# Nanobody design against the peptide chaperone PqqD

The target was PqqD from Pseudomonadota, a small peptide chaperone in pyrroloquinoline quinone biosynthesis.

Target sequence: MIDDSVPCLPRGTRLHHDRVRDTMVLLVPERALLLDETGNAILREVDGRSTVNTIAARLAERYGAPEAAVMSDVRDFLGGLVAQRLVDYR

Starting nanobody, numbered sequentially like the target: QVQLQESGGGLVQAGGSLRLSCAASGSTFRIHRMGWYRQAPGKEREFVAAIPRFLPGTYADSVKGRFTISRDNAKNTVYLQMNSLKPEDTAVYYCAVSVRYIDPFDYWGQGTQVTVSS

In silico complex, binder last:
Amino acid sequence: MIDDSVPCLPRGTRLHHDRVRDTMVLLVPERALLLDETGNAILREVDGRSTVNTIAARLAERYGAPEAAVMSDVRDFLGGLVAQRLVDYR
Amino acid sequence: QVQLQESGGGLVQAGGSLRLSCAASGSTFRIHRMGWYRQAPGKEREFVAAIPRFLPGTYADSVKGRFTISRDNAKNTVYLQMNSLKPEDTAVYYCAVSVRYIDPFDYWGQGTQVTVSS
């Protein structure tokens, strides 16, 4: 069910490349979140059009990892951001 | 609260090998990222290796080719295989884990001593 959902960044939230730190940050109204390598990899795929399934499949192919394991981590990461209202599902 | 239990440290001759283990327990959240740091007397704690769940592990330049990080997700345990040990690898080795997808690591172990004699 969530696997067929399309994650998106709500208004006021965007992904920004911090050139000073050479990393991606998630900009929200009150702060910036400094993502680690896994969070960065997942959020780069969040385009408001791709389903969770599609995102996991892309990452699994890119990194040569089992899709079920990647899907599990993608759900965990995005679920945490949804709970914080930093990501929505359509 | 996450509890970390390191094991496998000890005294070894230069050129030898040790395998460190660290088991994580007590987390209500998935253990996402696991890693190792070390601290020699009088020095700052330094990164050794880290392994996320589906991305490749990473290593400090000083240990590449000699150390291998791995994990057993069913046991929530991370391992550090240390080969070709040198006296400069002598340090307290700390296990670290994260349940978040942001830096830095969330939880740290108490450390295990590794001593490499000449």
């Amino acid at each position: 069910m969530i696997d067929d959902s399309v994650p998106c960044l709500p208004r006021g939230t965007r992904l920004h490349h911090d050139r000073v730190r050479d990393t991606m940050v998630l900009l929200v109204p009150e702060r910036a979140l400094l993502l680690d390598e896994t969070g960065n990899a997942i959020l780069r795929e969040v385009d408001g059009r791709s389903t969770v399934n599609t995102i996991a499949a892309r990452l699994a192919e890119r990194y040569g990892a089992p899709e079920a394991a990647v899907m599990s981590d993608v759900r965990d990461f995005l679920g945490g951001l949804v709970a914080q209202r930093l990501v929505d599902y359509r | 609260q996450v509890q970390l239990q390191e094991s496998g440290g000890g005294l070894v001759q230069a050129g030898g090998s040790l395998r460190l283990s660290c088991a994580a327990s007590g987390s209500t959240f998935r253990i996402h990222r696991m890693g190792w740091y070390r601290q020699a007397p009088g020095k700052e704690r330094e990164f050794v290796a880290a392994i996320p769940r589906f991305l490749p592990g990473t290593y400090a330049d000083s240990v590449k080719g000699r150390f291998t990080i791995s994990r057993d997700n069913a046991k929530n345990t991370v391992y550090l295989q240390m080969n070709s040990l040198k006296p400069e690898d002598t340090a307290v080795y700390y296990c670290a884990v994260s349940v978040r997808y942001i830096d830095p690591f969330d939880y740290w172990g108490q450390g295990t001593q590794v001593t490499v004699s000449s």

The site combined a hydrophobic patch (I42, L59, Y63, V70), an acidic rim (D36, E37, D73, D76) and a strand edge (L33, L34). Binder F54 sat on the patch, CDR1 met the rim, and CDR3 ran alongside target L34 to D36. All structures and binding changes here were computed, and none was measured in the lab.

Each design changed the best nanobody so far, called the parent.

## The CDR2 tip and the acidic rim

Our model estimated that P52V with L55R sharply diminished binding. Both original residues had touched target E37, and L55 also lay against T38 and Y63. The variant could not be placed reliably. Losing proline may have loosened CDR2, or arginine may have suited the partly nonpolar surface poorly.

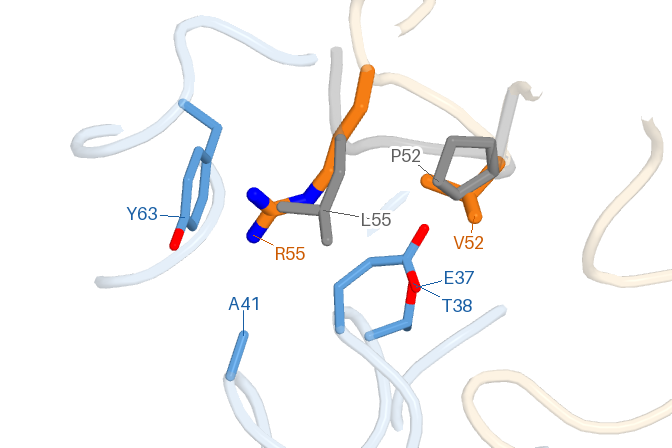
P52V and L55R on the parent's pose near target E37, T38 and Y63, with old side chains gray, new ones orange and target residues blue. Each close-up shows one of several predicted models, with close polar atoms joined by dashes; the text counts only contacts that most of the models share.

Under R30F and Y101G, the predicted interface became weaker. Binder R30 had hydrogen-bonded to target S72 and paired with D73, while Y101 had rested on T38 and F77 and bonded to D36 and D76. No dependable pose emerged, plausibly because both a complementary charge and an aromatic ring were gone.

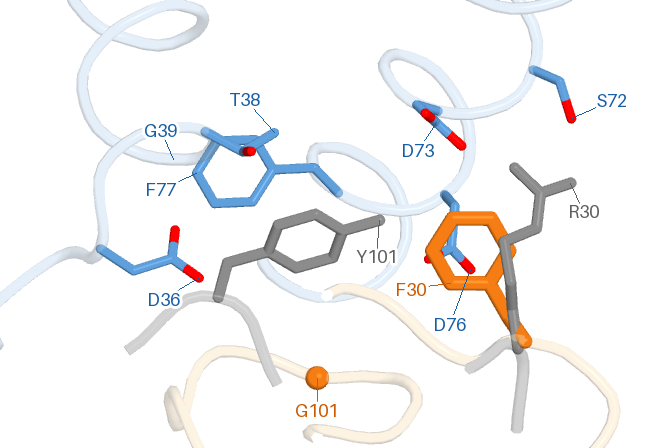
R30F and Y101G on the parent's pose near target D36, S72, D73, D76 and F77.

The R33H and D103F substitutions reduced predicted affinity. Binder R33 had formed a salt bridge with target E37, and D103 had sat near that same negative charge. The binding mode became uncertain, so any relief of repulsion apparently failed to offset what was lost.

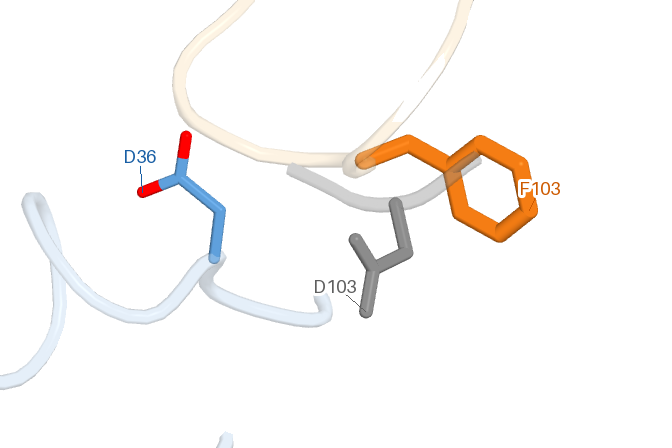
D103F beside target D36.

We estimated that F54V with I102L greatly diminished binding. Binder F54 had spanned target T38, I42, L59, Y63, V70 and D73, and I102 had touched L34 and L35. No clear pose remained. Valine was probably too small to cover that patch, although it was not tested alone.

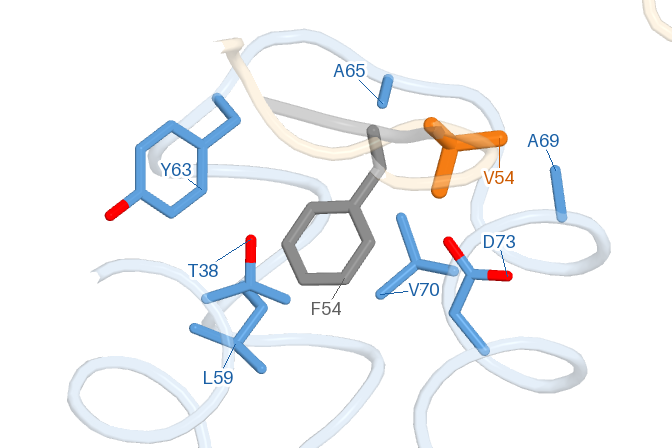
F54V among target T38, L59, Y63 and V70.

## Loops around target D36 and D76

With R33L and Y101H, the modelled interface weakened. Binder L33 made no lasting contact, giving up the salt bridge to target E37. H101 kept the backbone bond to D36 and the contacts with T38 and F77, but binder H32 took over its bond to D76. The missing charge pair was a plausible cause.

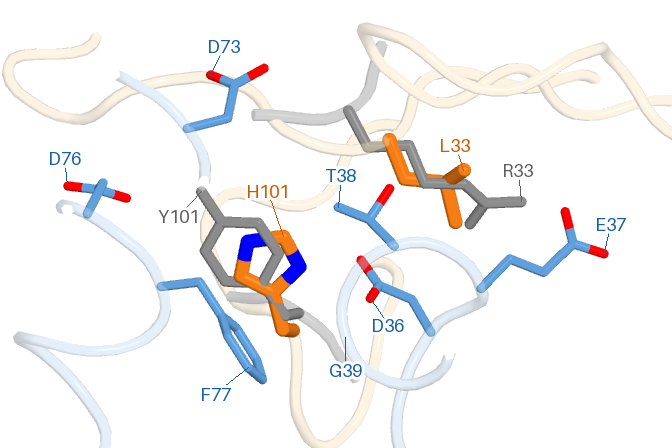
R33L and Y101H near target D36, E37, T38 and F77.

The R30S and L55R substitutions sharply reduced predicted affinity. Serine could not reproduce the salt bridge to target D73, and arginine again replaced the leucine against Y63. The complex could not be modelled with confidence. A second large loss involving L55R suggested that a charge fitted badly there.

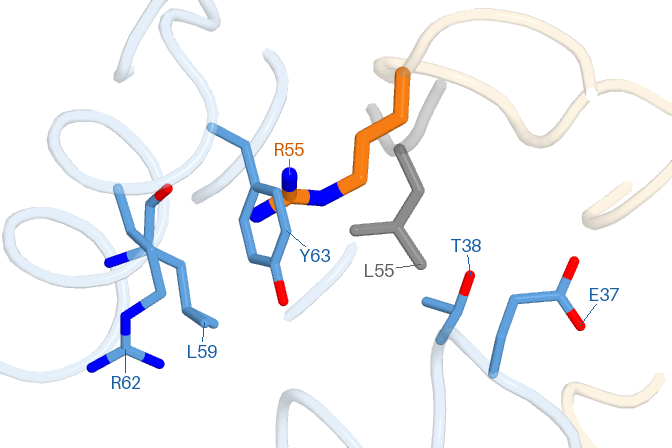
L55R on the parent's pose near target E37, R62 and Y63.

Our model estimated that H32Y with I102L diminished binding. Binder residue 32 left target D36 and T38 for D76 and the F77 backbone, and Y101 lost its own bond to D76, perhaps through competition. L102 kept L35 but lost L34. Since a pose survived with I102L here, F54V looked the likelier cause of the earlier large loss.

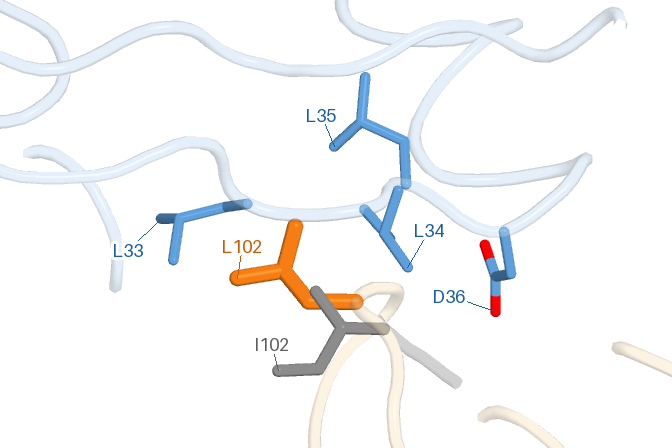
I102L beside target L33 to D36.

Under R30D and G57A, the predicted interface became stronger, and this design became the parent. Binder D30 still bonded to target S72, but lost the D73 salt bridge and sat near the like-charged D76. Y101 shifted its hydrogen bond from D76 to D73, and R53 reached A69. The contacts did not readily explain the gain. A57 made no steady contact, though alanine might have stiffened CDR2.

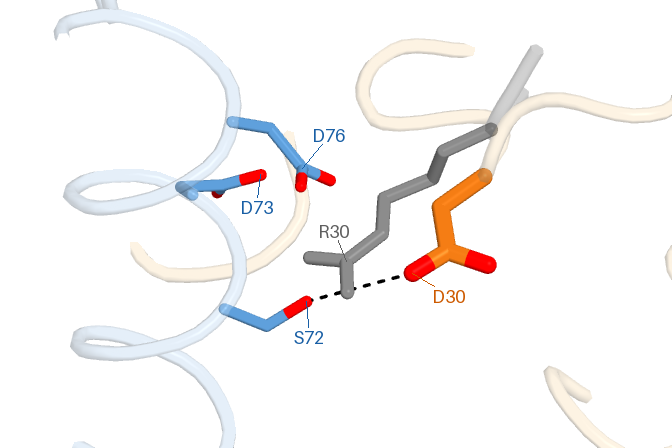
R30D near target S72, D73 and D76.

## The aromatic contacts and their neighbours

The F54M and Y101T substitutions greatly reduced predicted affinity. They removed the rings lying on the target's hydrophobic patch and on T38 and F77, leaving no trustworthy pose. Flexible methionine and short threonine probably could not replace those broad, flat surfaces.

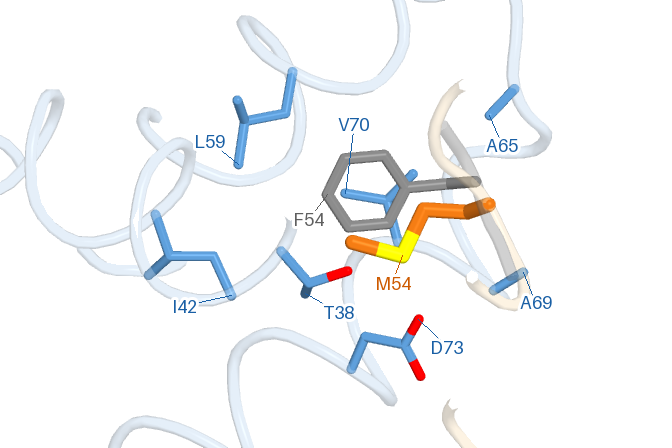
F54M among target T38, I42, L59 and V70.

We estimated that Y101T with I102Y sharply diminished binding. Binder T101 bonded to target D76 and F77 but lost T38 and the backbone bond to D36. Y102 moved from L34 and L35 to F77 and G80, and binder D103 lost a backbone bond that the parent made with target L34. CDR3 seemed to have slid off the strand edge.

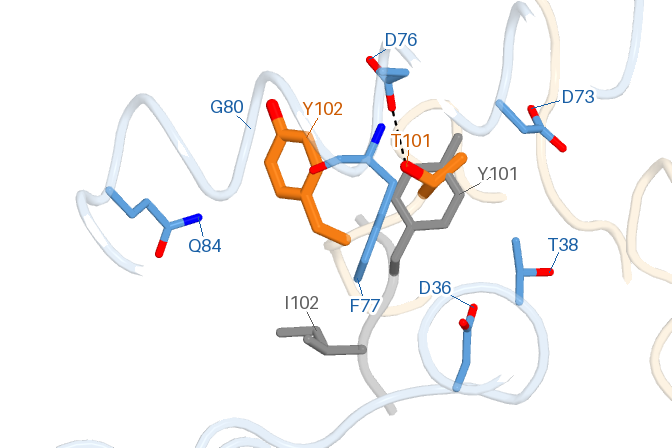
Y101T and I102Y near target D36, D76, F77 and G80.

With R33K and L55Y, the modelled interface became much weaker. Binder R33 had paired with target E37, and L55 had nestled against E37, T38, A41 and Y63. The pose became unreliable despite the retained charge. Lysine may have lacked arginine's hydrogen-bonding geometry, or tyrosine may have been too bulky.

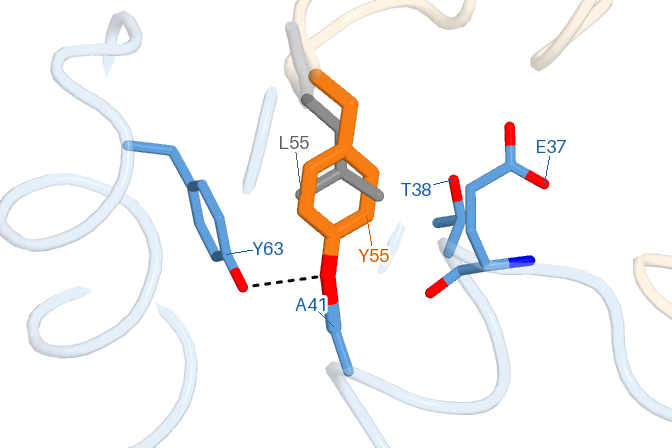
L55Y near target E37, T38, A41 and Y63.

The D30R and V99I substitutions enhanced predicted affinity, giving the next parent. The restored R30 formed salt bridges with target D73 and D76, turning repulsion into attraction, which likely helped. Binder Y101 regained its bond to D76, the R53 backbone bonded to T38, and P104 reached L34. I99 had no steady contact, so any contribution was probably indirect.

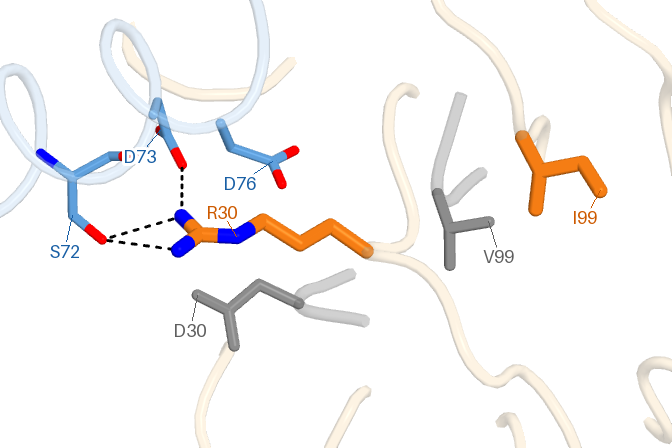
D30R and V99I, with target S72, D73 and D76.

Our model estimated that P56L with Y101P greatly diminished binding. Binder P56 had rested on target Y63, and Y101 had joined backbones with D36. No convincing pose was found. Proline at 101 lacked both the ring and a backbone NH, and may have distorted CDR3.

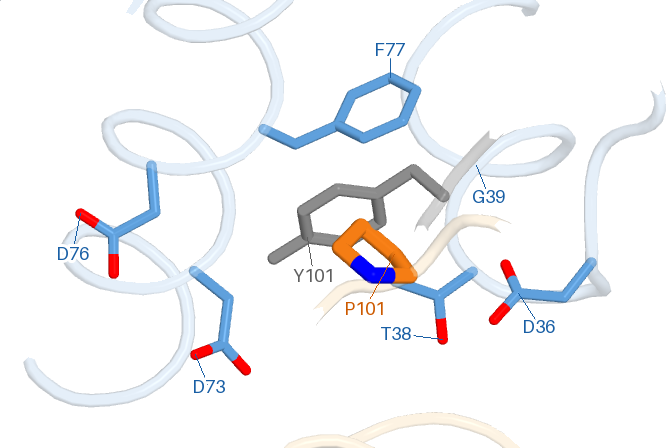
Y101P near target D36, T38, D76 and F77.

## The edges of the interface

Under F29S and I99V, the predicted interface became neither stronger nor weaker, so the parent stayed. Neither position touched the target steadily, before or after. Binder R30 lost S72 and its salt bridge to D73, while R33 gained one to D36, possibly an even trade. Isoleucine at 99 did not appear essential.

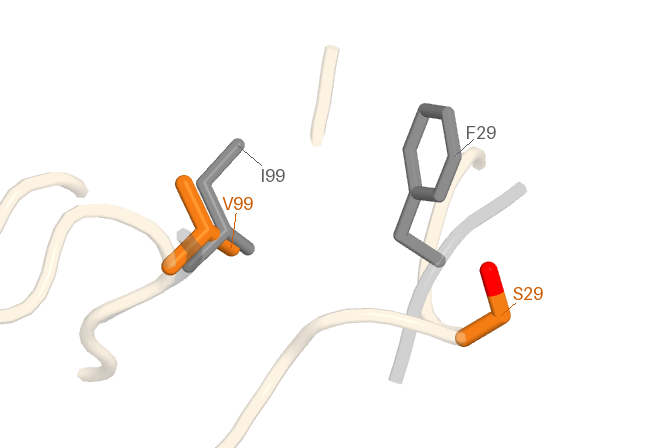
F29S and I99V, with the parent laid onto the new pose and no target residue close enough to draw.

The D103S and P104K substitutions sharply reduced predicted affinity. Binder D103 had bonded to the backbone of target L34, whereas S103 bonded to L35 instead. K104 lost proline's contacts with L34 and D36, and I102 left L33. This suggested that CDR3 had lost its alignment with the strand.

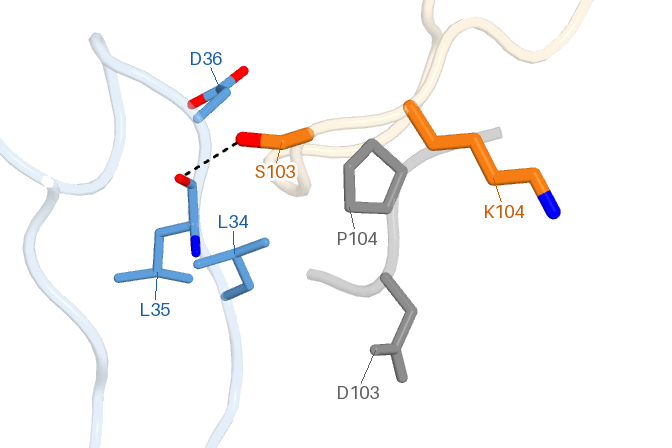
D103S and P104K near target L34, L35 and D36, with the parent laid onto the new pose.

We estimated that R53W with P104V left binding about the same, and the parent was kept. Binder W53 gave up the D73 salt bridge and the T38 bond, but lay against target A69 and D73 and bonded to the A69 backbone, perhaps compensating. V104 lost proline's contacts too, hinting that the previous drop owed more to D103S or to lysine itself.

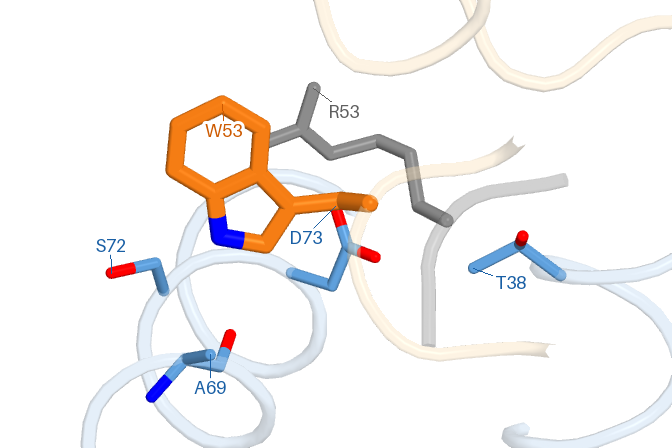
R53W near target T38, A69 and D73.

With L55F and Y101Q, the modelled interface became far weaker. Binder L55 had fitted against target E37, A41 and Y63, and Y101 against T38, D76 and F77. The variant had no well-defined pose. Phenylalanine may have crowded the leucine's space, while glutamine offered hydrogen bonding without a ring.

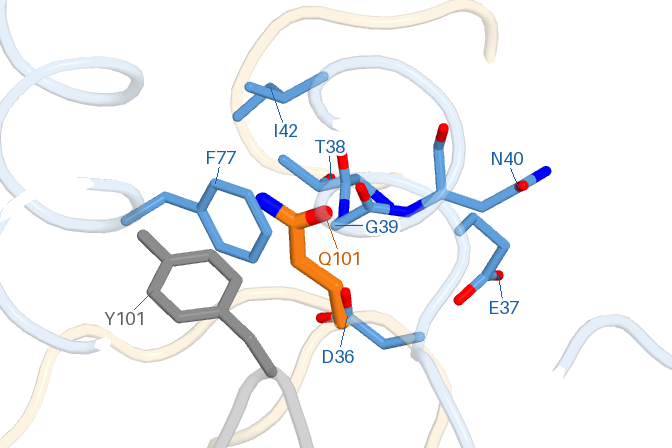
Y101Q on the parent's pose near target D36, T38 and F77.

## The whole interface

The best design came from D30R and V99I, and differed from the start only by G57A and V99I. It was predicted to bind far better than the start, with moderate confidence in its interface. Neither changed residue contacted the target steadily, so they may have acted through loop shape. Neither was tested alone.

Final sequence: QVQLQESGGGLVQAGGSLRLSCAASGSTFRIHRMGWYRQAPGKEREFVAAIPRFLPATYADSVKGRFTISRDNAKNTVYLQMNSLKPEDTAVYYCAVSIRYIDPFDYWGQGTQVTVSS

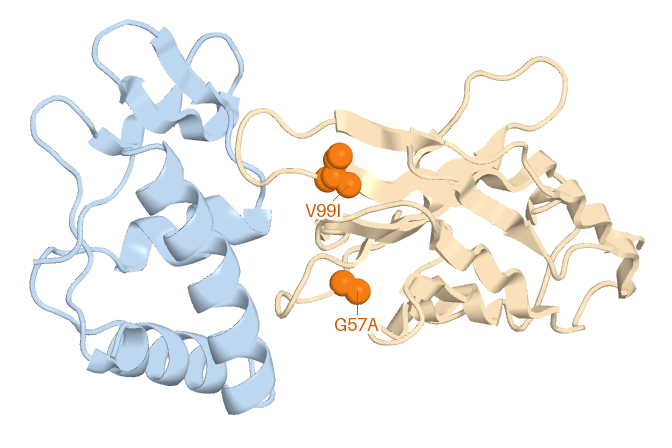
The final complex, with the target pale blue, the binder pale orange and the side chains changed by G57A and V99I as orange spheres.

Because changes came in pairs, the lessons for single positions are inferences. On the target's hydrophobic patch, the predictions favored phenylalanine at binder position 54, with leucine at 55 and proline at 56 against Y63. For the acidic rim they favored R33 facing E37, H32 bonding to D36, and R30 facing D73 and D76, although aspartate at 30 also appeared in an improved design. In CDR3 they favored tyrosine at 101 against T38 and F77, isoleucine at 102, and D103 bonded to the L34 backbone. Positions 29, 53 and 99 looked more tolerant, as did valine at 104.

The predictions argued against charged or aromatic residues at 55, nonaromatic replacements at 54, replacing R33 or Y101, and anything that pulls CDR3 away from target L34 to D36.